A minibinder for the helical face of RusA

The binder covers two helices of endodeoxyribonuclease RusA, from an unclassified Ackermannviridae phage, along with nearby loops and the strand at the start of the chain. The surface mixes aromatic and aliphatic patches with charged side chains.

Target: MITVDLPFRLPGANEYTNACRRNRFAGGKVKSDYTQAVALYFRGLPPVTEPVKIRFIWHERTRRRDKDNVAFGKKFILDGMQSAGFLPNDNNRWVVGFEDCFVYDGRDGVEIEIIEKMEE

Starting binder, 63 residues: QITVSRSPEVRREFRRLMRKLREELREDFRKNGLEDLSGLLEELVPPDAFETEEERRARRRRQ

Computed backbone of the complex, before any changes:
Amino acid sequence: MITVDLPFRLPGANEYTNACRRNRFAGGKVKSDYTQAVALYFRGLPPVTEPVKIRFIWHERTRRRDKDNVAFGKKFILDGMQSAGFLPNDNNRWVVGFEDCFVYDGRDGVEIEIIEKMEE
Amino acid sequence: QITVSRSPEVRREFRRLMRKLREELREDFRKNGLEDLSGLLEELVPPDAFETEEERRARRRRQ
């Protein structure tokens, strides 16, 4: 099992949608740059070689954002993992499932646990 | 179990990327007459999530 910690808050569904509604530049930049931000944290890691389960431990400062809004951040994480060459693809062959956990401990971040199928 | 810890260089690259994103969005909003909508910019790229403690203190003094 490999754990990667992102020490920053990702846009949620509402934040991303609001950017896209303002203009295509804003939506596109948010998507591309947050994908790159995630990729920085996966850069140089040996790629997965077997199907994985991915557990997301979402750290939030408050309960203001609904859990599905927060969990939208998976989009940037999956795109970033692929951009970094860590995850070959996010289809059903490579991703066997997700788990989402939410922790309200006064920090922004997400811990990403990569669980290879053979670790069962 | 392996926990990956990222170098200070990666964290500096991240902060540079996010500061650049924030500035580009701010300029785009200004050009399109949206400068009074700074709440959206704060939602998208909150400055205190990317700043060092020294940068945060310097920003507060300018307010």

All structures and changes in binding here are computed, not measured. Each candidate adds substitutions to the current lead, the best binder so far, and is compared with it.

1. D28S+N32Q. Binder Asp28 hydrogen-bonds to target Asn23 and rests on Phe25, while binder Asn32 only grazes Asn23. The prediction: probably a better binder, and it becomes the current lead. Ser28 keeps the old contacts without the charge, and the longer Gln32 hydrogen-bonds to Asn23. Binder Glu24 and Phe29 also settle against target Phe25 and Asn23, respectively, so a snugger fit here may explain the gain.

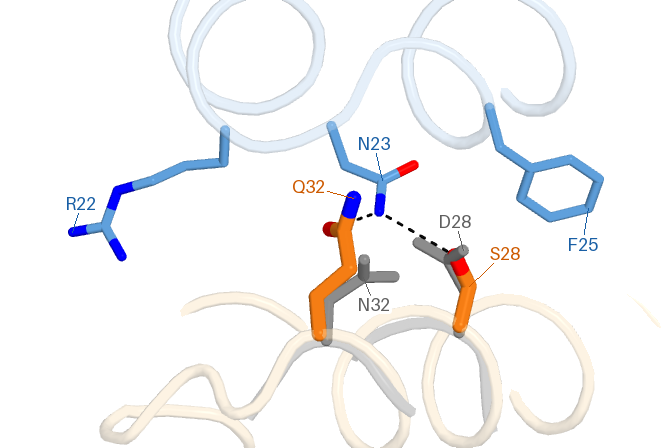
D28S+N32Q beside target Arg22, Asn23 and Phe25, with old side chains gray, new ones orange and target residues blue. Here and below, any dashes link polar atoms that lie close in one sampled model; the discussion ignores those that don't recur across predictions.

2. Q1S+R12A+Q32R. Binder Gln1 touches target Met1, Arg12 has no lasting partner, and Gln32 bonds to target Asn23. The modelled binder ends up binding about as well as before, so the lead stays. Ser1 still touches Met1, Ala12 remains free, and Arg32 leans on Asn23 without the hydrogen bond, which suggests that bond is dispensable.

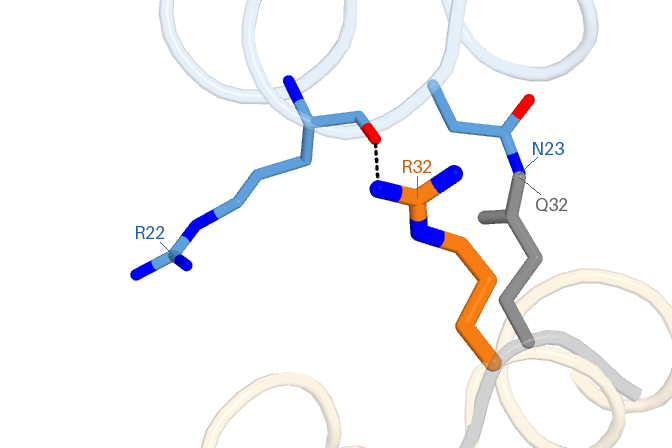
Q32R near target Arg22 and Asn23.

3. V10A+S28E+V45L. Binder Val10 sits on target Leu40 and Tyr41, Ser28 meets Asn23 and Phe25, and Val45 brushes Tyr34. Think of this set as a large predicted downgrade. Glu28 adds contacts, including target Lys29, and Leu45 changes little. But Ala10 loses Leu40, and binder Phe14 slips off Tyr41. Thinner hydrophobic packing is a plausible cause.

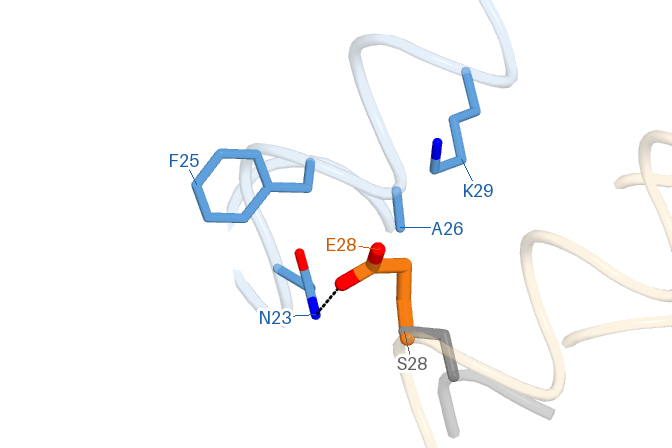
S28E with target Asn23, Phe25, Ala26 and Lys29.

4. L21F+E24K. Binder Leu21 nestles among target Lys29, Asp33 and Tyr34, while Glu24 touches Phe25 and forms a salt bridge with Lys29. Here's the takeaway: predicted binding deteriorates sharply. Phe21 adds target Val30, but Lys24 leaves Phe25 and puts a positive charge beside Lys29. Repulsion likely hurts, and the bulkier ring may too.

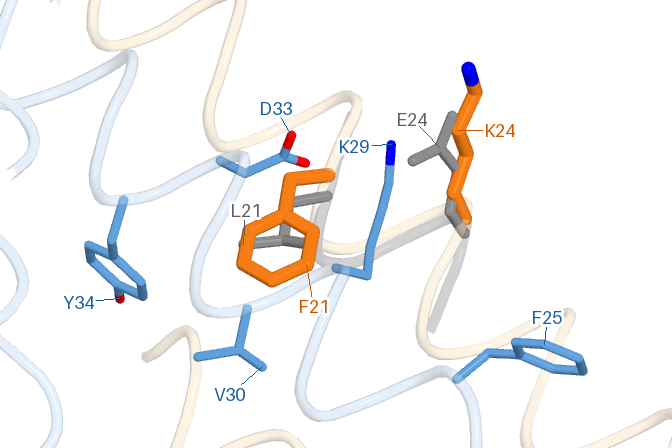
L21F+E24K with target Phe25, Lys29, Val30, Asp33 and Tyr34.

5. I2V+E13W. Binder Ile2 makes backbone hydrogen bonds with target Met1 and Thr3, and Glu13 lies on Leu40 and pairs with Arg43. The forecast is a far worse binder, with no reliable placement on the target. Valine can make the same backbone bonds, so suspicion falls on tryptophan, which is bulky and cannot form the salt bridge.

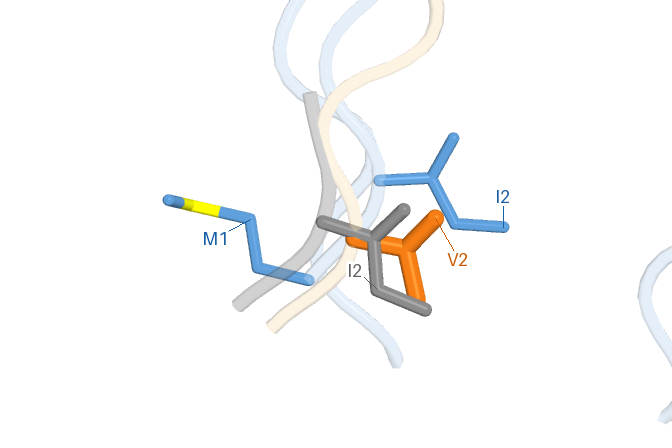
I2V next to target Met1 and Ile2.

6. E13Q+L21K+E43H. Binder Glu13 pairs with target Arg43, Leu21 contacts Lys29, Asp33 and Tyr34, and Glu43 skims Arg9, Glu15 and Asn18. The binder ends up binding far worse in the prediction, and its position is uncertain. Glutamine removes the charge facing Arg43, and lysine brings a positive one near Lys29. Either could be responsible.

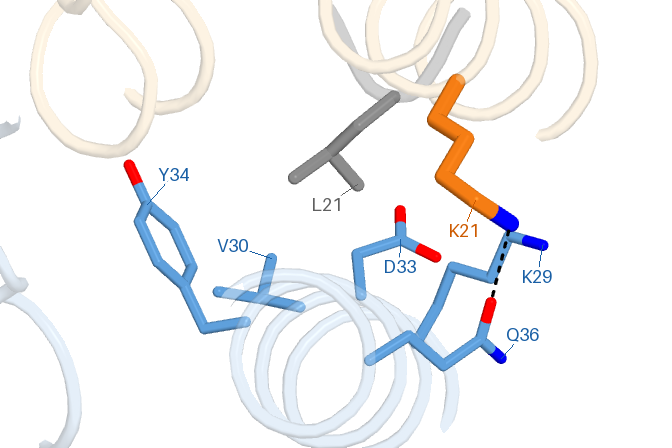
L21K among target Lys29, Val30, Asp33, Tyr34 and Gln36.

7. E13K+F14L+F29E. Binder Glu13 faces target Arg43, Phe14 fits against Phe8, Ala37 and Tyr41, and Phe29 covers Asn23 and Ala26. Think of these as a severe downgrade to expected binding. No trustworthy complex emerges. Reversing the charge opposite Arg43 while removing two aromatic rings offers several possible causes.

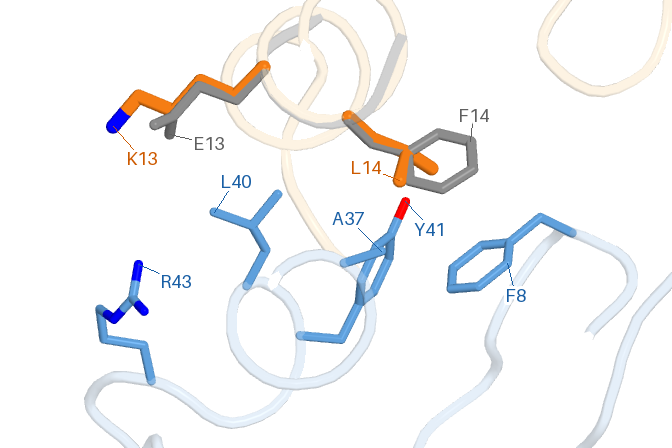
E13K+F14L with target Phe8, Ala37, Leu40, Tyr41 and Arg43.

8. Q1E+L17Q+L21M. Binder Gln1 touches target Met1, Leu17 lies across Asp33, Gln36 and Ala37, and Leu21 meets Lys29, Asp33 and Tyr34. The takeaway: computed binding deteriorates. Glu1 keeps its contact, but Gln17 trades leucine's partners for target Leu40, Met21 loses Lys29, and binder Glu13 parts from Arg43. A polar side chain may fit the middle of this helix pairing poorly.

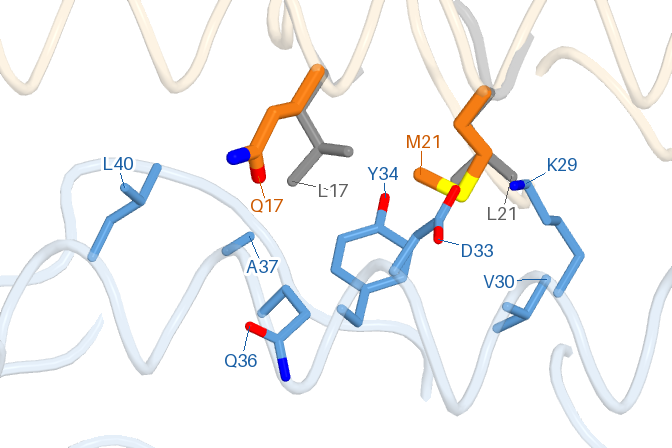
L17Q+L21M with target Lys29, Asp33, Tyr34, Gln36, Ala37 and Leu40.

9. Q1S+R11H+L34Q. Binder Gln1 rests on target Met1, while Arg11 and Leu34 hardly reach Tyr41 and Arg22, respectively. The prediction: probably a better binder, and it takes over as the current lead. His11 lies against Tyr41 and hydrogen-bonds to it. Gln34 bonds to Asn23 and the backbone of Arg22, although binder Gln32 loses its own bond to Asn23. Ser1 keeps the same contact and also appeared in neutral candidate 2, so the gain likely comes from His11, Gln34 or both.

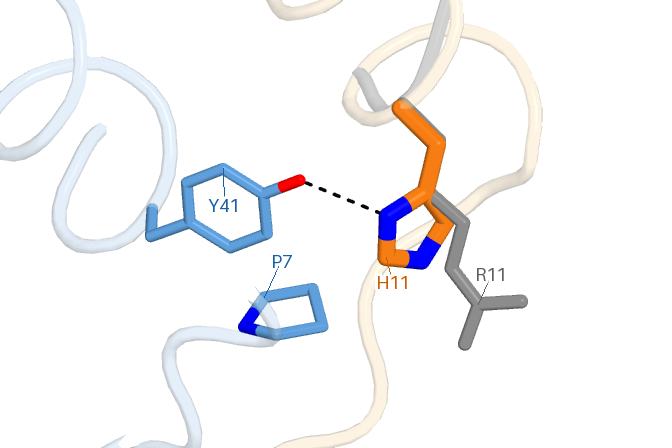
R11H beside target Pro7 and Tyr41.

10. V10L+F29D+L37D. Binder Val10 contacts target Leu40 and Tyr41, Phe29 covers Asn23 and Ala26, and Leu37 leans on Arg22. The binder ends up with much weaker predicted binding. Both aspartates form salt bridges with Arg22, and Leu10 keeps valine's partners. However, the ring's packing is gone, and binder Arg6 lets go of target Tyr41 and Arg43. Exposed salt bridges apparently cannot repay those losses.

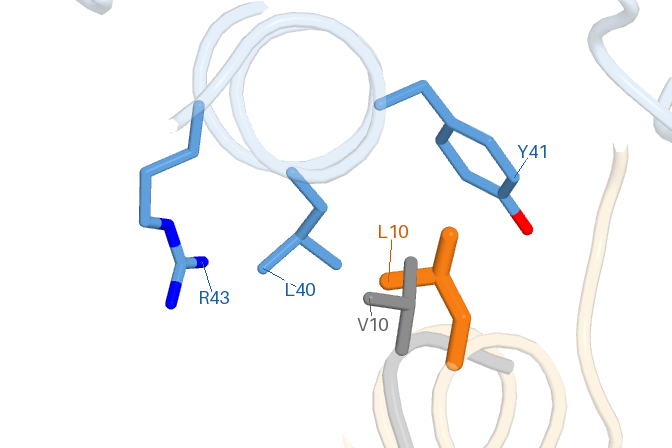
V10L with target Leu40, Tyr41 and Arg43.

11. V4G+M18P+E24D. Binder Val4 bonds to the backbone of target Thr3 and touches Val4 and Leu45. Binder Met18 rests on target Tyr34, and Glu24 pairs with Lys29. Think of this as a major predicted downgrade, with no dependable binding position. Proline probably disrupts the first helix, glycine may loosen the strand pairing, and aspartate shortens the reach to Lys29.

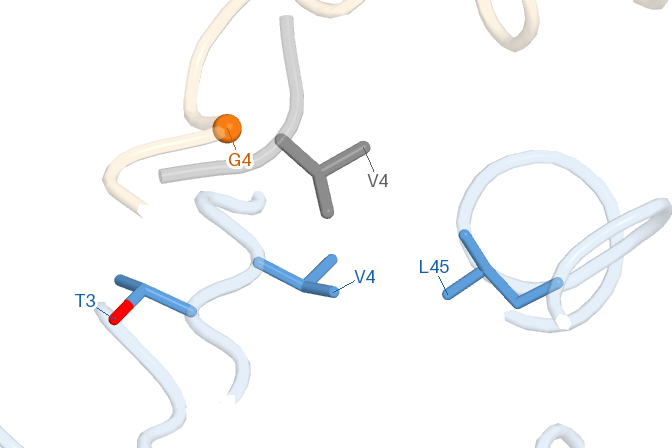
V4G near target Thr3, Val4 and Leu45.

12. R6K+F14Q+L21R. Binder Arg6 hydrogen-bonds to the backbone of target Tyr41 and Arg43, Phe14 sits against Phe8, Ala37 and Tyr41, and Leu21 against Lys29, Asp33 and Tyr34. The takeaway: expected binding deteriorates badly, and the model cannot place the binder with confidence. Turning two central hydrophobic residues polar is the likeliest reason, though lysine also lacks arginine's broad hydrogen-bonding group.

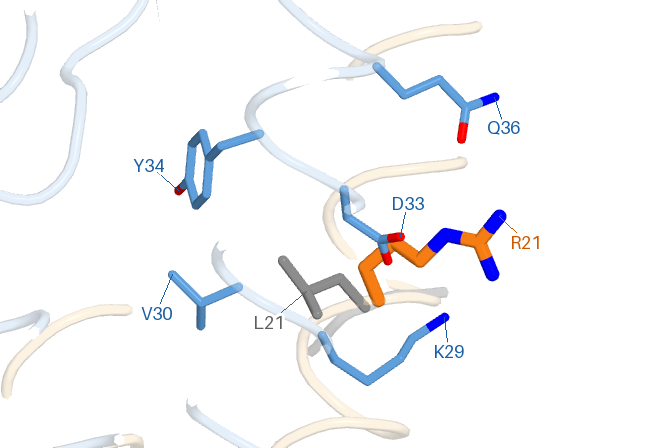
L21R laid onto the earlier design's pose, with target Lys29, Val30, Asp33, Tyr34 and Gln36.

13. V4A+L17F+S28D. Binder Val4 touches target Val4 and Leu45, Leu17 spans Asp33, Gln36 and Ala37, and Ser28 meets Asn23 and Phe25. The forecast: probably a worse binder. Ala4 keeps its backbone pairing but swaps target Val4 for Ile2, while Phe17 and Asp28 retain the old partners. Binder Leu21 loses Tyr34 and Glu24 loses Phe25, perhaps because the larger ring nudges the helix.

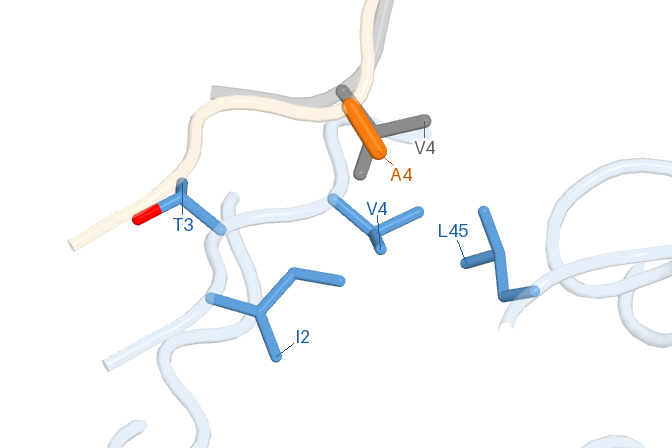
V4A with target Ile2, Thr3, Val4 and Leu45.

14. E9A+K20R+S38G. Binder Glu9, Lys20 and Ser38 make no persistent contact with the target. The binder ends up with about the same predicted binding, and the lead is unchanged. Arg20 just brushes target Gln36 and the others stay clear, which probably explains the tolerance.

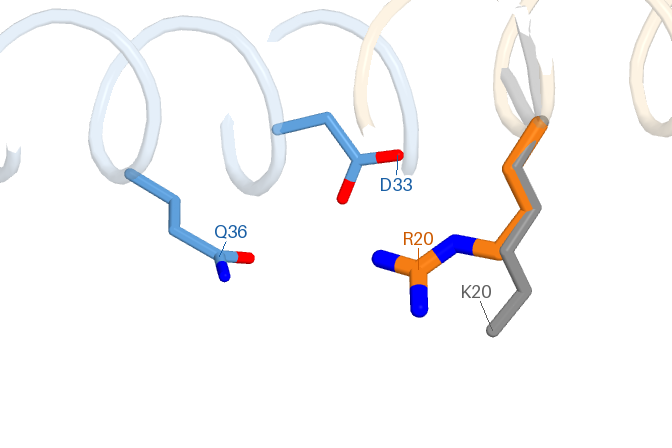
K20R near target Asp33 and Gln36.

15. L37I+L40F. Binder Leu37 leans on target Arg22, and binder Leu40 on Asn18. Think of the pair as a predicted downgrade. Phe40 spreads onto Ala19 and Arg22, but Ile37 scarcely reaches Arg22, and binder Gln34 shifts its side-chain bond from Asn23 to Arg22. The reshaped loop contacts may cost more than the ring adds.

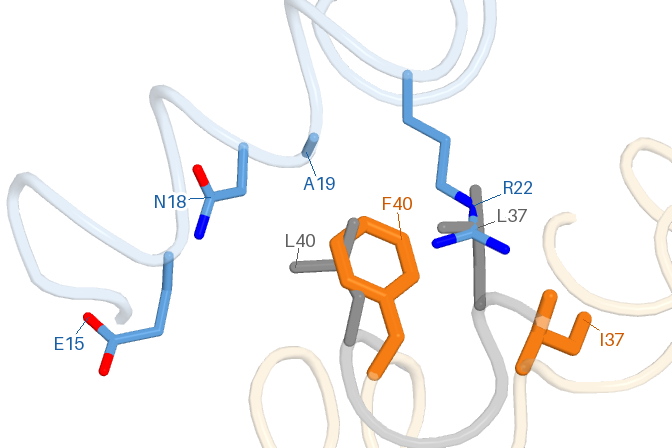
L37I+L40F with target Glu15, Asn18, Ala19 and Arg22.

16. L25V+L37V+V45E. Binder Leu25 covers target Phe25 and Ala26, Leu37 leans on Arg22, and Val45 grazes Tyr34. The takeaway: modelled binding deteriorates steeply. Val25 loses Phe25, Val37 nearly loses Arg22, and Glu45 remains peripheral. Binder Gln34 again gives up Asn23. Valine, shorter than leucine and less suited to helices, seems a poor replacement.

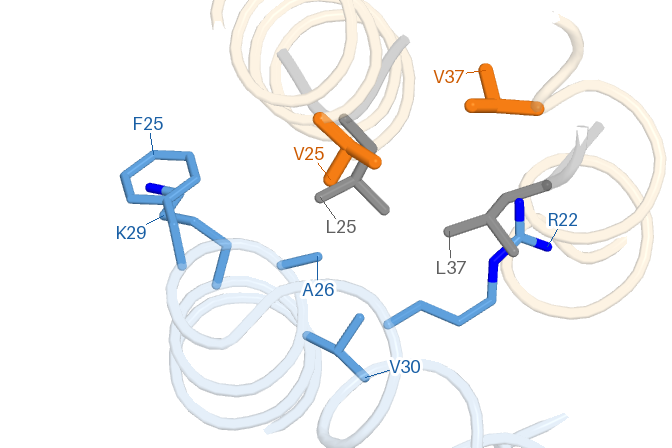
L25V+L37V with target Arg22, Phe25, Ala26, Lys29 and Val30.

The best design is candidate 9, which carries Q1S+R11H+D28S+N32Q+L34Q and is predicted to bind far better than the start.

Final binder: SITVSRSPEVHREFRRLMRKLREELRESFRKQGQEDLSGLLEELVPPDAFETEEERRARRRRQ

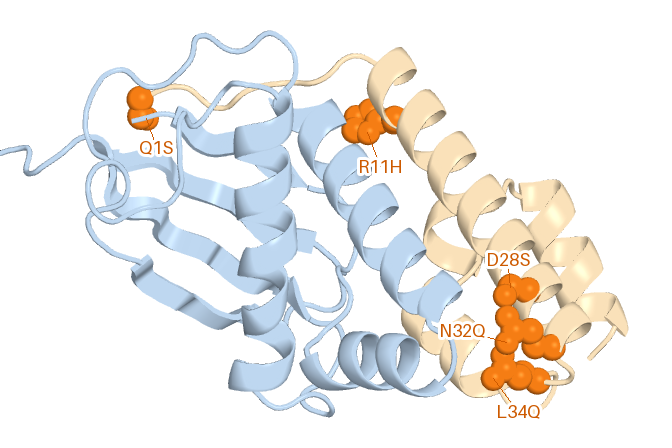
The final complex, with the target pale blue, the binder pale orange and side chains that differ from the start as orange spheres.

So what does this target want? Substitutions always came in groups, so preferences at single positions are inferences. The predictions favor a hydrophobic stripe of binder Val10, Phe14, Leu17, Met18, Leu21, Leu25 and Phe29, running from target Tyr41 to Phe25 and Ala26. Flanking it, binder Glu13 and Glu24 suit target Arg43 and Lys29. Binder Ile2 and Val4 pair with the target's first strand, Arg6 grips backbone near Tyr41, Leu37 covers Arg22, and Leu44 sits by Ala19 and Val30.

At the edges, the predictions favor uncharged hydrogen-bonding side chains: binder His11 at target Tyr41, and Ser28 and Gln34 at Asn23. Binder positions 1, 9, 12, 20, 32 and 38 look tolerant. They disfavor shrinking the stripe or making it polar, removing or reversing its flanking acids, and putting proline in the helix. Extra bulk at binder positions 10, 17, 21 or 40 appears only in candidates predicted to bind worse.